The starting design is a 123-residue nanobody with no reliably modelled position on its target, a DUF433 domain-containing protein from Cyanobacteriota. Nothing here comes from measurement, as every structure and outcome is computed.

Target: MNKRTQLLEVIAALPEELVDQALNYVQMLQHPIQITPGVCGGQARIRNTRIPLWTLVSYRQQGAPDEELLANYPGLTAEDLSAAWHYYEQNPEQIDQEIAQDDLV

Starting design: EVQLVESGGGLVKPGGSLRLSCAASGRIIQYGDVAWFRQAPGKEREFVSAIKNRGSTHYADSVKGRFTISRDNAKNSLYLQMNSLRAEDTAVYYCAAKGLLGDINIPELYDYWGQGTLVTVSS

Co-folded model of the target and the binder:
Amino acid sequence: MNKRTQLLEVIAALPEELVDQALNYVQMLQHPIQITPGVCGGQARIRNTRIPLWTLVSYRQQGAPDEELLANYPGLTAEDLSAAWHYYEQNPEQIDQEIAQDDLV
Amino acid sequence: EVQLVESGGGLVKPGGSLRLSCAASGRIIQYGDVAWFRQAPGKEREFVSAIKNRGSTHYADSVKGRFTISRDNAKNSLYLQMNSLRAEDTAVYYCAAKGLLGDINIPELYDYWGQGTLVTVSS
């Protein structure tokens, strides 16, 4: 039995009261960039952390390599960083504006 | 693990100058928000100056025009040039850094702190 089939069988057997938690977890695995009103001011963030995407982008623009970011944020993974860079490629004006606003304050 | 070590404190007469240094064990000086705070005996820790991640500099009103913050990314170091020192500048000066960028003048937001260096301005 391959792991995908095994996963489907485990999910199918979940008690109904656990289904919402499992769905949220799977959604986080598929979409590591989250936007939630009231969290990080509604700014894009990494999964359920309080790390705004614009922060990571600002570090990278200042020359921080991925391995240094991972060392400074123990909860982050290389996949999180890849997702962050992809999100920035799709939303550069949004993120650039957030970076610029922080520098003024 | 990031470590910050201050140096350059000492005794100086009013009107004198000192230059404080802060050496970091990581590149937080280059990438993060980095700041100097100070704490006089019996007082709360107060903001002195900061360099934001993108390089803009900020000063408390009480030191503006007299103190200059700078950094040297190649040496991974932060500096505070203090001129025209006054008795009220007497304090332990702390180097601080934070990885989460944002507001710079709130000490509780800073993750990394040095041990402090004493500056005494006295006749």
């Amino acid at each position: 039995m391959n792991k995908r089939t095994q996963l489907l069988e485990v999910i199918a057997a979940l008690p109904e009261e656990l289904v919402d938690q499992a769905l949220n977890y799977v959604q986080m695995l598929q979409h590591p960039i989250q936007i939630t009103p009231g969290v990080c001011g509604g700014q894009a963030r990494i999964r359920n952390t309080r790390i705004p995407l614009w922060t990571l982008v600002s570090y990278r623009q200042q020359g921080a390599p991925d391995e240094e970011l991972l060392a400074n944020y123990p909860g982050l993974t290389a996949e999180d960083l890849s997702a962050a860079w992809h999100y920035y490629e799709q939303n550069p004006e949004q993120i650039d504006q957030e970076i610029a606003q922080d520098d003024l304050v | 693990e990031v470590q910050l070590v201050e140096s350059g404190g000492g005794l100086v007469k009013p009107g004198g100058s000192l230059r404080l240094s802060c050496a970091a064990s990581g590149r937080i000086i280059q990438y993060g928000d980095v700041a100097w705070f100070r704490q006089a005996p019996g007082k709360e820790r107060e903001f002195v100056s900061a360099i934001k991640n993108r390089g803009s500099t900020h000063y408390a009103d009480s030191v503006k025009g007299r103190f200059t913050i700078s950094r040297d990314n190649a040496k991974n170091s932060l500096y505070l040039q203090m001129n025209s020192l006054r008795a009220e500048d007497t304090a332990v000066y702390y180097c601080a850094a934070k990885g989460l960028l944002g507001d710079i003048n709130i000490p509780e937001l800073y993750d990394y702190w040095g041990q402090g260096t004493l500056v005494t301005v006295s006749s």

Residues are numbered sequentially along each chain, not by an antibody scheme. Every mutation is in the binder. Each mutant is built from and compared with the template, the best design so far, which at first is the starting design.

Problem: Gly32, in CDR1, has no defined contacts. How does Gly32 to Trp alter the predicted interaction?

Solution: It leaves it about unaltered, and the template stays. Despite its size, the tryptophan finds no lasting partner on the target.

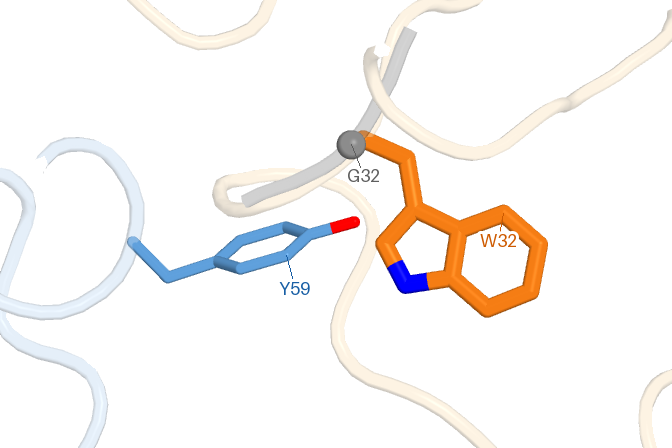
Gly32 to Trp with target Tyr59, the old residue in gray, the new in orange and the target in blue. Dashes in these pictures mark polar contacts in a single prediction; a bond that most other predictions lack is treated as absent in the text.

Problem: Gly102, in CDR3, also lacks defined contacts. Does Gly102 to Ser raise, lower or preserve predicted binding?

Solution: It lowers it, and glycine is kept. The mutant has no settled position, so contacts cannot explain the loss.

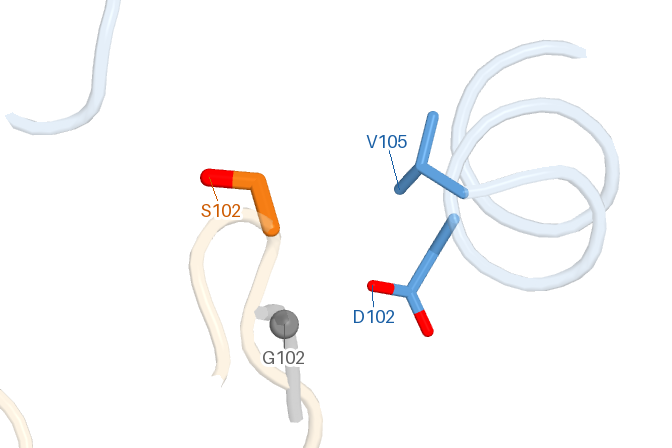
Gly102 to Ser with target Asp102 and Val105.

Problem: Neither Lys52 in CDR2 nor Gly99 in CDR3 has an assignable partner. What is the predicted effect of Lys52 to His with Gly99 to Met?

Solution: Negative. The binder's placement remains uncertain, and neither mutation can be blamed alone. Both are dropped.

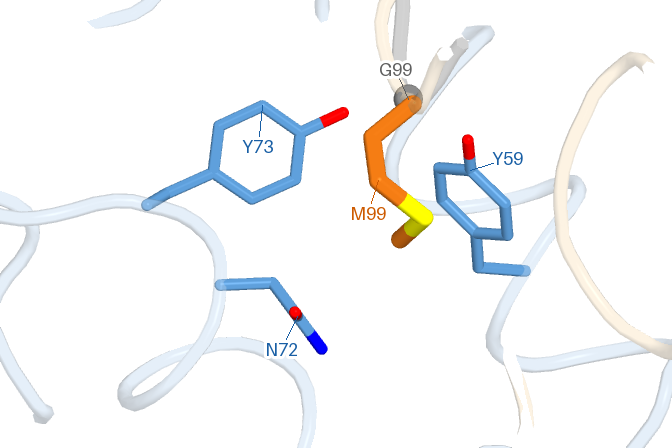
Gly99 to Met with target Tyr59, Asn72 and Tyr73.

Problem: From the same unplaced template, do Gly99 to Leu and Gly102 to Phe together give tighter, looser or the same predicted binding?

Solution: About the same, so neither is kept. Leu99 lies against target Tyr59, Asn72 and Tyr73, its backbone hydrogen bonding to both tyrosines, while Phe102 rests on target Pro52 and Trp54. Hydrophobic side chains suit such ring-rich surfaces in principle, yet these bring no net gain.

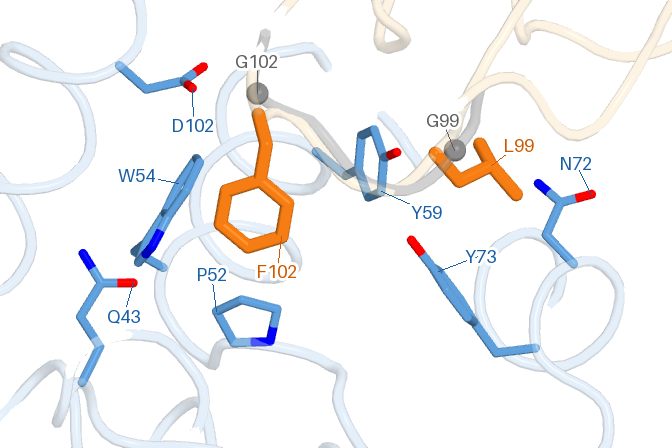
Gly99 to Leu and Gly102 to Phe with target residues including Pro52, Trp54, Tyr59 and Tyr73.

Problem: Asn53 and Arg54, in CDR2, have no established partners. How does Asn53 to His with Arg54 to Ser alter the predicted interaction?

Solution: It is diminished, and the template stands. The pair removes a positive charge, but without a dependable model of the complex the cause stays open.

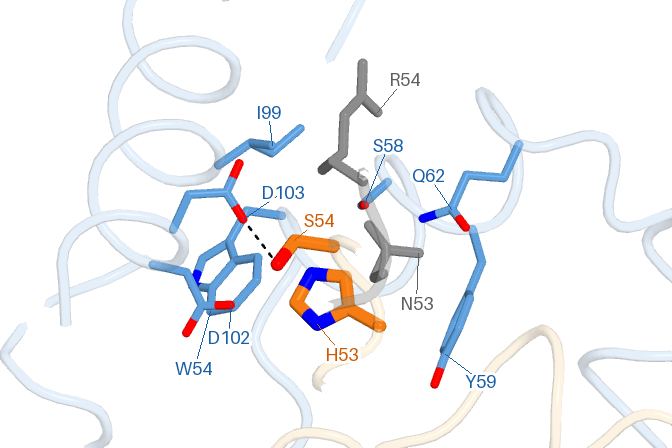
Asn53 to His and Arg54 to Ser with target residues including Ser58, Gln62 and Asp103.

Problem: With the template's contacts still undefined, does Lys52 to Arg with Gly99 to Pro raise, lower or preserve predicted binding?

Solution: It lowers it, and both are discarded. Arginine keeps the charge and proline stiffens the backbone, but no clear placement emerges to show which matters.

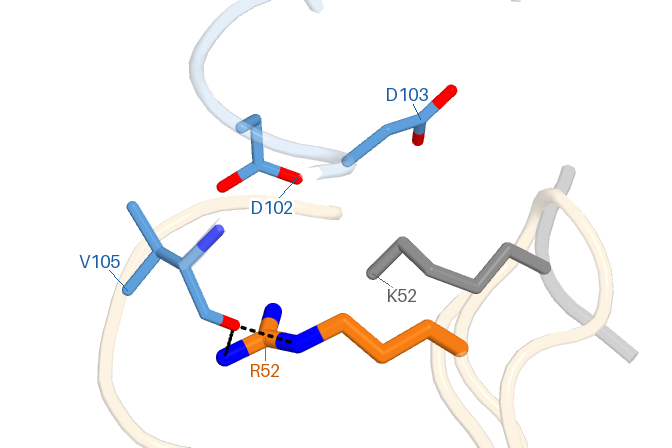
Lys52 to Arg with target Asp102, Asp103 and Val105.

Problem: Asn105, in CDR3, has no known partner. What is the predicted effect of Asn105 to Arg on binding?

Solution: Strongly positive, and this mutant becomes the template. The binder now takes a defined position, although Arg105 itself makes no consistent target contact. It may influence the loop's shape or complement the target's overall negative charge, but the contacts do not explain the gain.

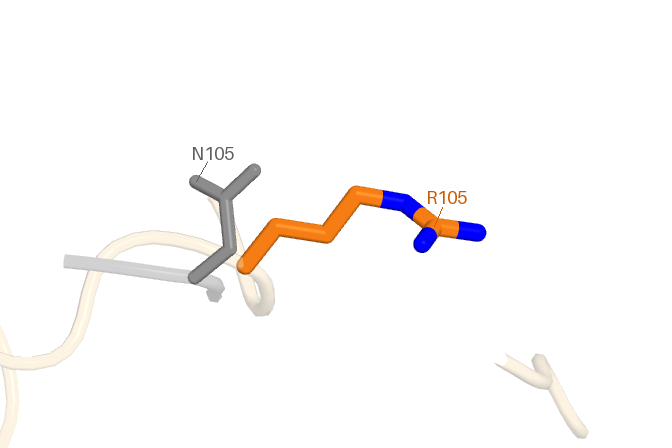
Asn105 to Arg, with no target residue near enough to draw.

Problem: The Gly99 backbone hydrogen bonds to target Tyr59 and Tyr73, and Ile104, also in CDR3, bonds backbone to backbone with target Val105. Is predicted binding tighter, looser or the same after Gly99 to Lys with Ile104 to Val?

Solution: Tighter, and both join the template. The backbone bonds persist, and Lys99 now leans on target Tyr73. Elsewhere, binder Ser56 bonds to the backbone of target Asp103, and binder His58 meets target Val105. Lysine's long hydrocarbon stem plausibly suits the aromatic ring, though the credit cannot be divided between the mutations.

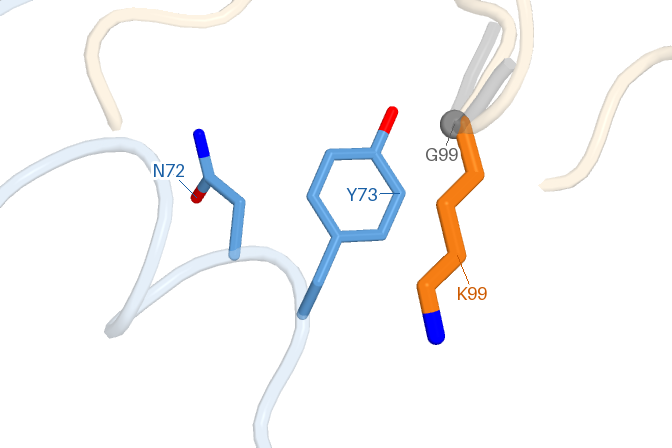
Gly99 to Lys with target Asn72 and Tyr73.

Problem: Ile28, in CDR1, grazes target Tyr59. His58, in CDR2, hydrogen bonds to the backbone of target Asp103 and rests on target Val105. How does Ile28 to Thr with His58 to Arg alter the predicted interaction?

Solution: It is enhanced, and both are carried forward. Thr28 brushes target Glu68, Arg58 keeps the backbone bond but leaves target Val105, and binder Tyr31 gains target Pro65. Binder Ser56 and Val104 lose their hydrogen bonds, and binder Arg27 its close packing against target Glu68. Added positive charge near the target's acidic tail may outweigh these losses, but neither mutation is tested alone.

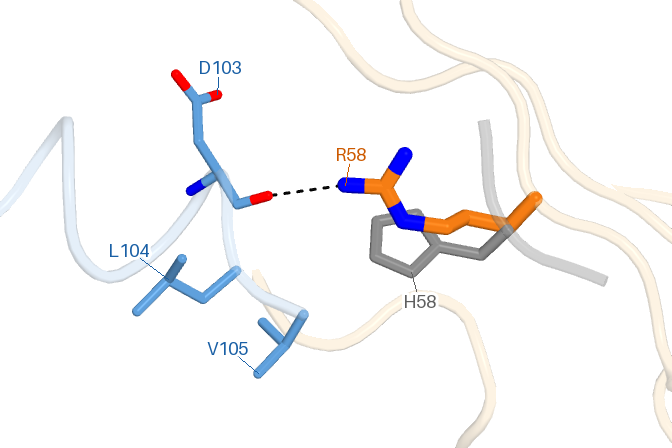
His58 to Arg with target Asp103, Leu104 and Val105.

Problem: Tyr31, in CDR1, nestles among target Tyr59, Gln62, Gly63, Ala64, Pro65 and Glu68. Does Tyr31 to Leu raise, lower or preserve predicted binding?

Solution: It lowers it sharply, so tyrosine stays. Leu31 touches target Tyr59, Glu68 and Asn72 but abandons the stretch from Gln62 to Pro65, and binder Arg27 loses its salt bridge to target Glu68. A shorter, branched side chain probably cannot cover this turn as the flat ring does.

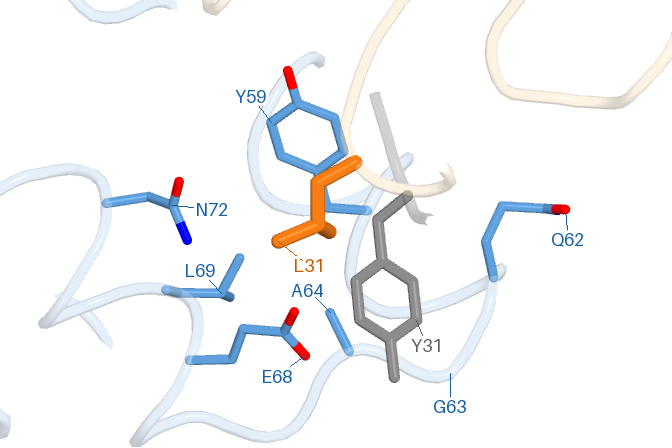
Tyr31 to Leu with target residues including Tyr59, Gln62, Glu68 and Asn72.

Problem: Tyr31 covers that turn, and Arg58 bonds to the backbone of target Asp103. What is the predicted effect of Tyr31 to Ile with Arg58 to His?

Solution: Strongly negative, and neither is kept. Ile31 holds no stable contact, while binder Ile29 moves onto target Tyr59, Glu68 and Asn72. His58 retains the bond and touches target Leu104 and Val105. Given the leucine result, losing the ring is a likely cause, though the return to histidine may contribute.

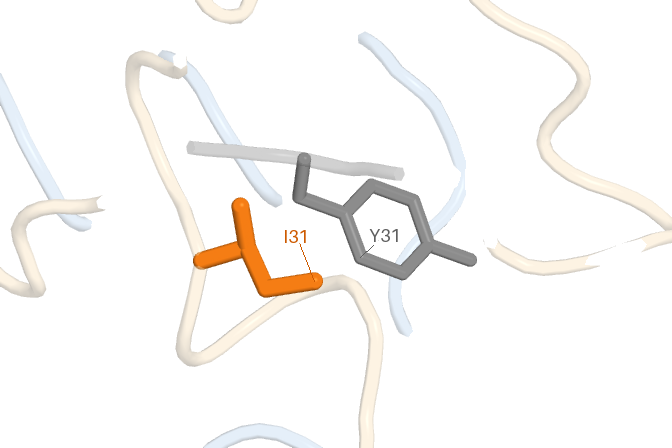
Tyr31 to Ile, with the old binder overlaid on the new pose and no target residue near enough to draw.

Problem: Arg27, in CDR1, forms a salt bridge with target Glu68 and touches target Ala71. Asn53 sits against target Ser58 and hydrogen bonds to it. Does Arg27 to Asn with Asn53 to Ile give tighter, looser or the same predicted binding?

Solution: Much looser, and the template holds. Asn27 touches target Glu68 but has no charge to pair with it. Ile53 meets target Ser58, Tyr59 and Gln62 without a hydrogen bond, and binder Arg54 loses its bonds to target Ser58 and Gln61. New contacts apparently fail to replace this polar network.

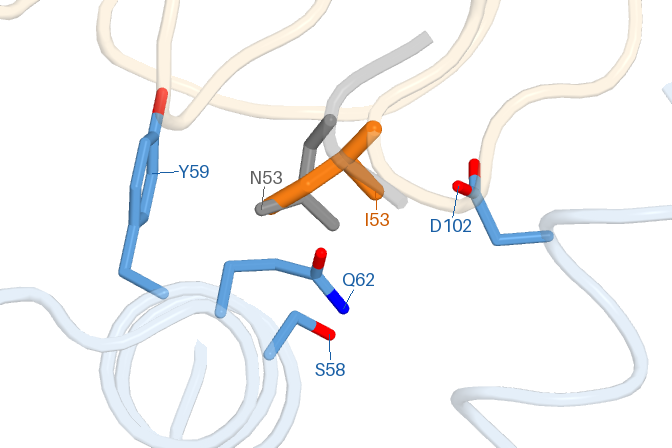
Asn53 to Ile with target Ser58, Tyr59, Gln62 and Asp102.

Problem: Leu100, in CDR3, lies against target Ile51 and Tyr73. How does Leu100 to Met alter the predicted interaction?

Solution: It is essentially unaltered, and leucine remains. Met100 touches the same residues, suggesting that this patch accepts another hydrophobic side chain of similar size.

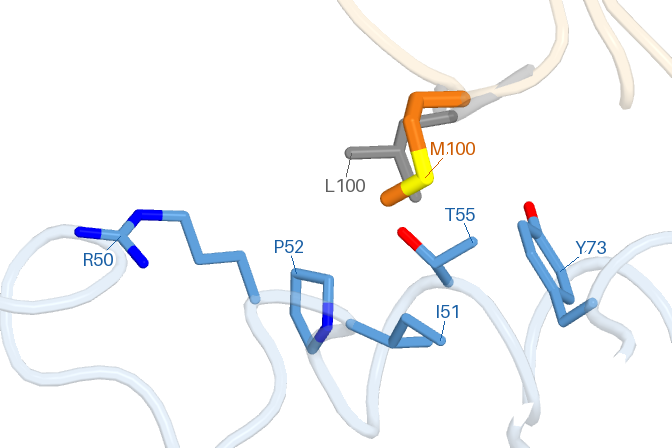
Leu100 to Met with target residues including Ile51, Pro52 and Tyr73.

Problem: Arg27 pairs with target Glu68, and Leu100 touches target Ile51 and Tyr73. Does Arg27 to Thr with Leu100 to Pro raise, lower or preserve predicted binding?

Solution: It lowers it greatly, and both are dropped. Thr27 only skims target Glu68 and Asn72, Pro100 shifts to target Thr55 and Tyr59, and CDR2 loses some contact with target Ser58 and Asp102. The missing salt bridge, a loop reshaped by proline, or both could be responsible.

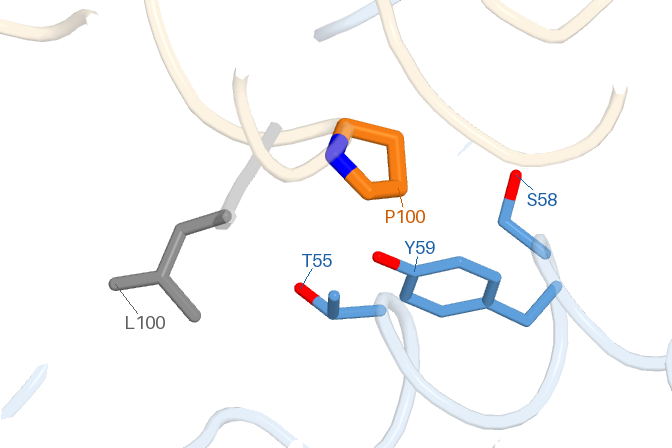
Leu100 to Pro with target Thr55, Ser58 and Tyr59, the old binder overlaid on the new pose.

Problem: Thr28 just reaches target Glu68, and Lys98, in CDR3, grazes target Tyr59. What is the predicted effect of Thr28 to Tyr with Lys98 to Tyr?

Solution: Strongly negative, leaving the template unchanged. The tyrosines make the same marginal contacts, while binder Arg27 loses its salt bridge, Tyr31 its hold on target Pro65, and Asn53 its packing against target Ser58. Added bulk may displace these neighbours, and the lost positive charge may also matter.

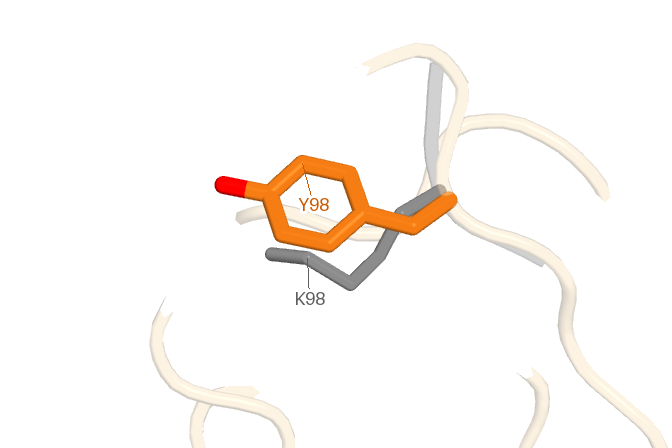
Lys98 to Tyr, with no target residue near enough to draw.

Problem: With Leu100 resting on target Ile51 and Tyr73, does Leu100 to Trp give tighter, looser or the same predicted binding?

Solution: Looser, so leucine is retained. Trp100 keeps both partners, and binder Val104 regains its backbone bond. However, binder Lys52, Asn53 and Lys99 lose their packing against target Asp102, Ser58 and Tyr73, respectively. Since methionine is tolerated, the larger ring probably crowds the site.

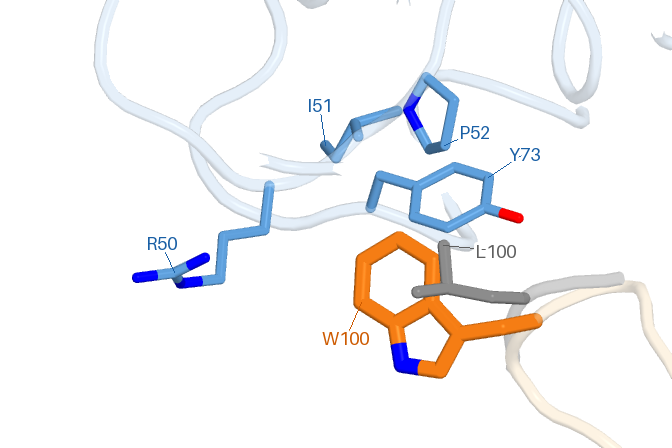
Leu100 to Trp with target Arg50, Ile51, Pro52 and Tyr73.

The best design overall carries Ile28 to Thr, His58 to Arg, Gly99 to Lys, Ile104 to Val and Asn105 to Arg. It is predicted to bind far better than the start, with a confidently modelled interface.

Final design: EVQLVESGGGLVKPGGSLRLSCAASGRTIQYGDVAWFRQAPGKEREFVSAIKNRGSTRYADSVKGRFTISRDNAKNSLYLQMNSLRAEDTAVYYCAAKKLLGDVRIPELYDYWGQGTLVTVSS

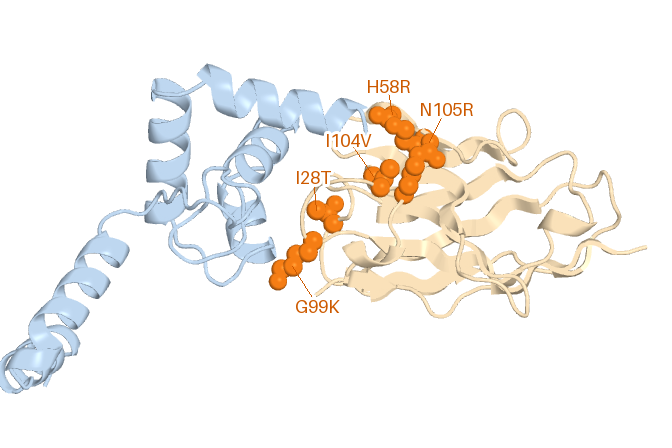
The final complex, with the target pale blue, the binder pale orange and the side chains that differ from the start as orange spheres.

The predictions favor positive charge facing this target's acidic residues: binder Arg27 pairs with target Glu68, Lys52 with target Asp102, and Arg58 reaches the backbone of target Asp103. They also favor arginine at binder position 105, for reasons the contacts leave unexplained. In CDR2, the polar Asn53 and Arg54 supply hydrogen bonds to target Ser58, with Arg54 also reaching target Gln61.

For packing, they favor tyrosine at binder position 31, over the target's turn from Gln62 to Pro65, and a medium hydrophobic side chain at 100, against target Ile51 and Tyr73. On either side of the latter, binder Lys99 lies on target Tyr73 and binder Leu101 covers target Trp54, Thr55 and Tyr59. They disfavor smaller aliphatic residues at 31 and tryptophan at 100. Less certainly, because these mutations come in pairs, they disfavor replacing Arg27, Lys52, Asn53 or Arg54, placing proline at 99 or 100, and adding tyrosines at 28 and 98.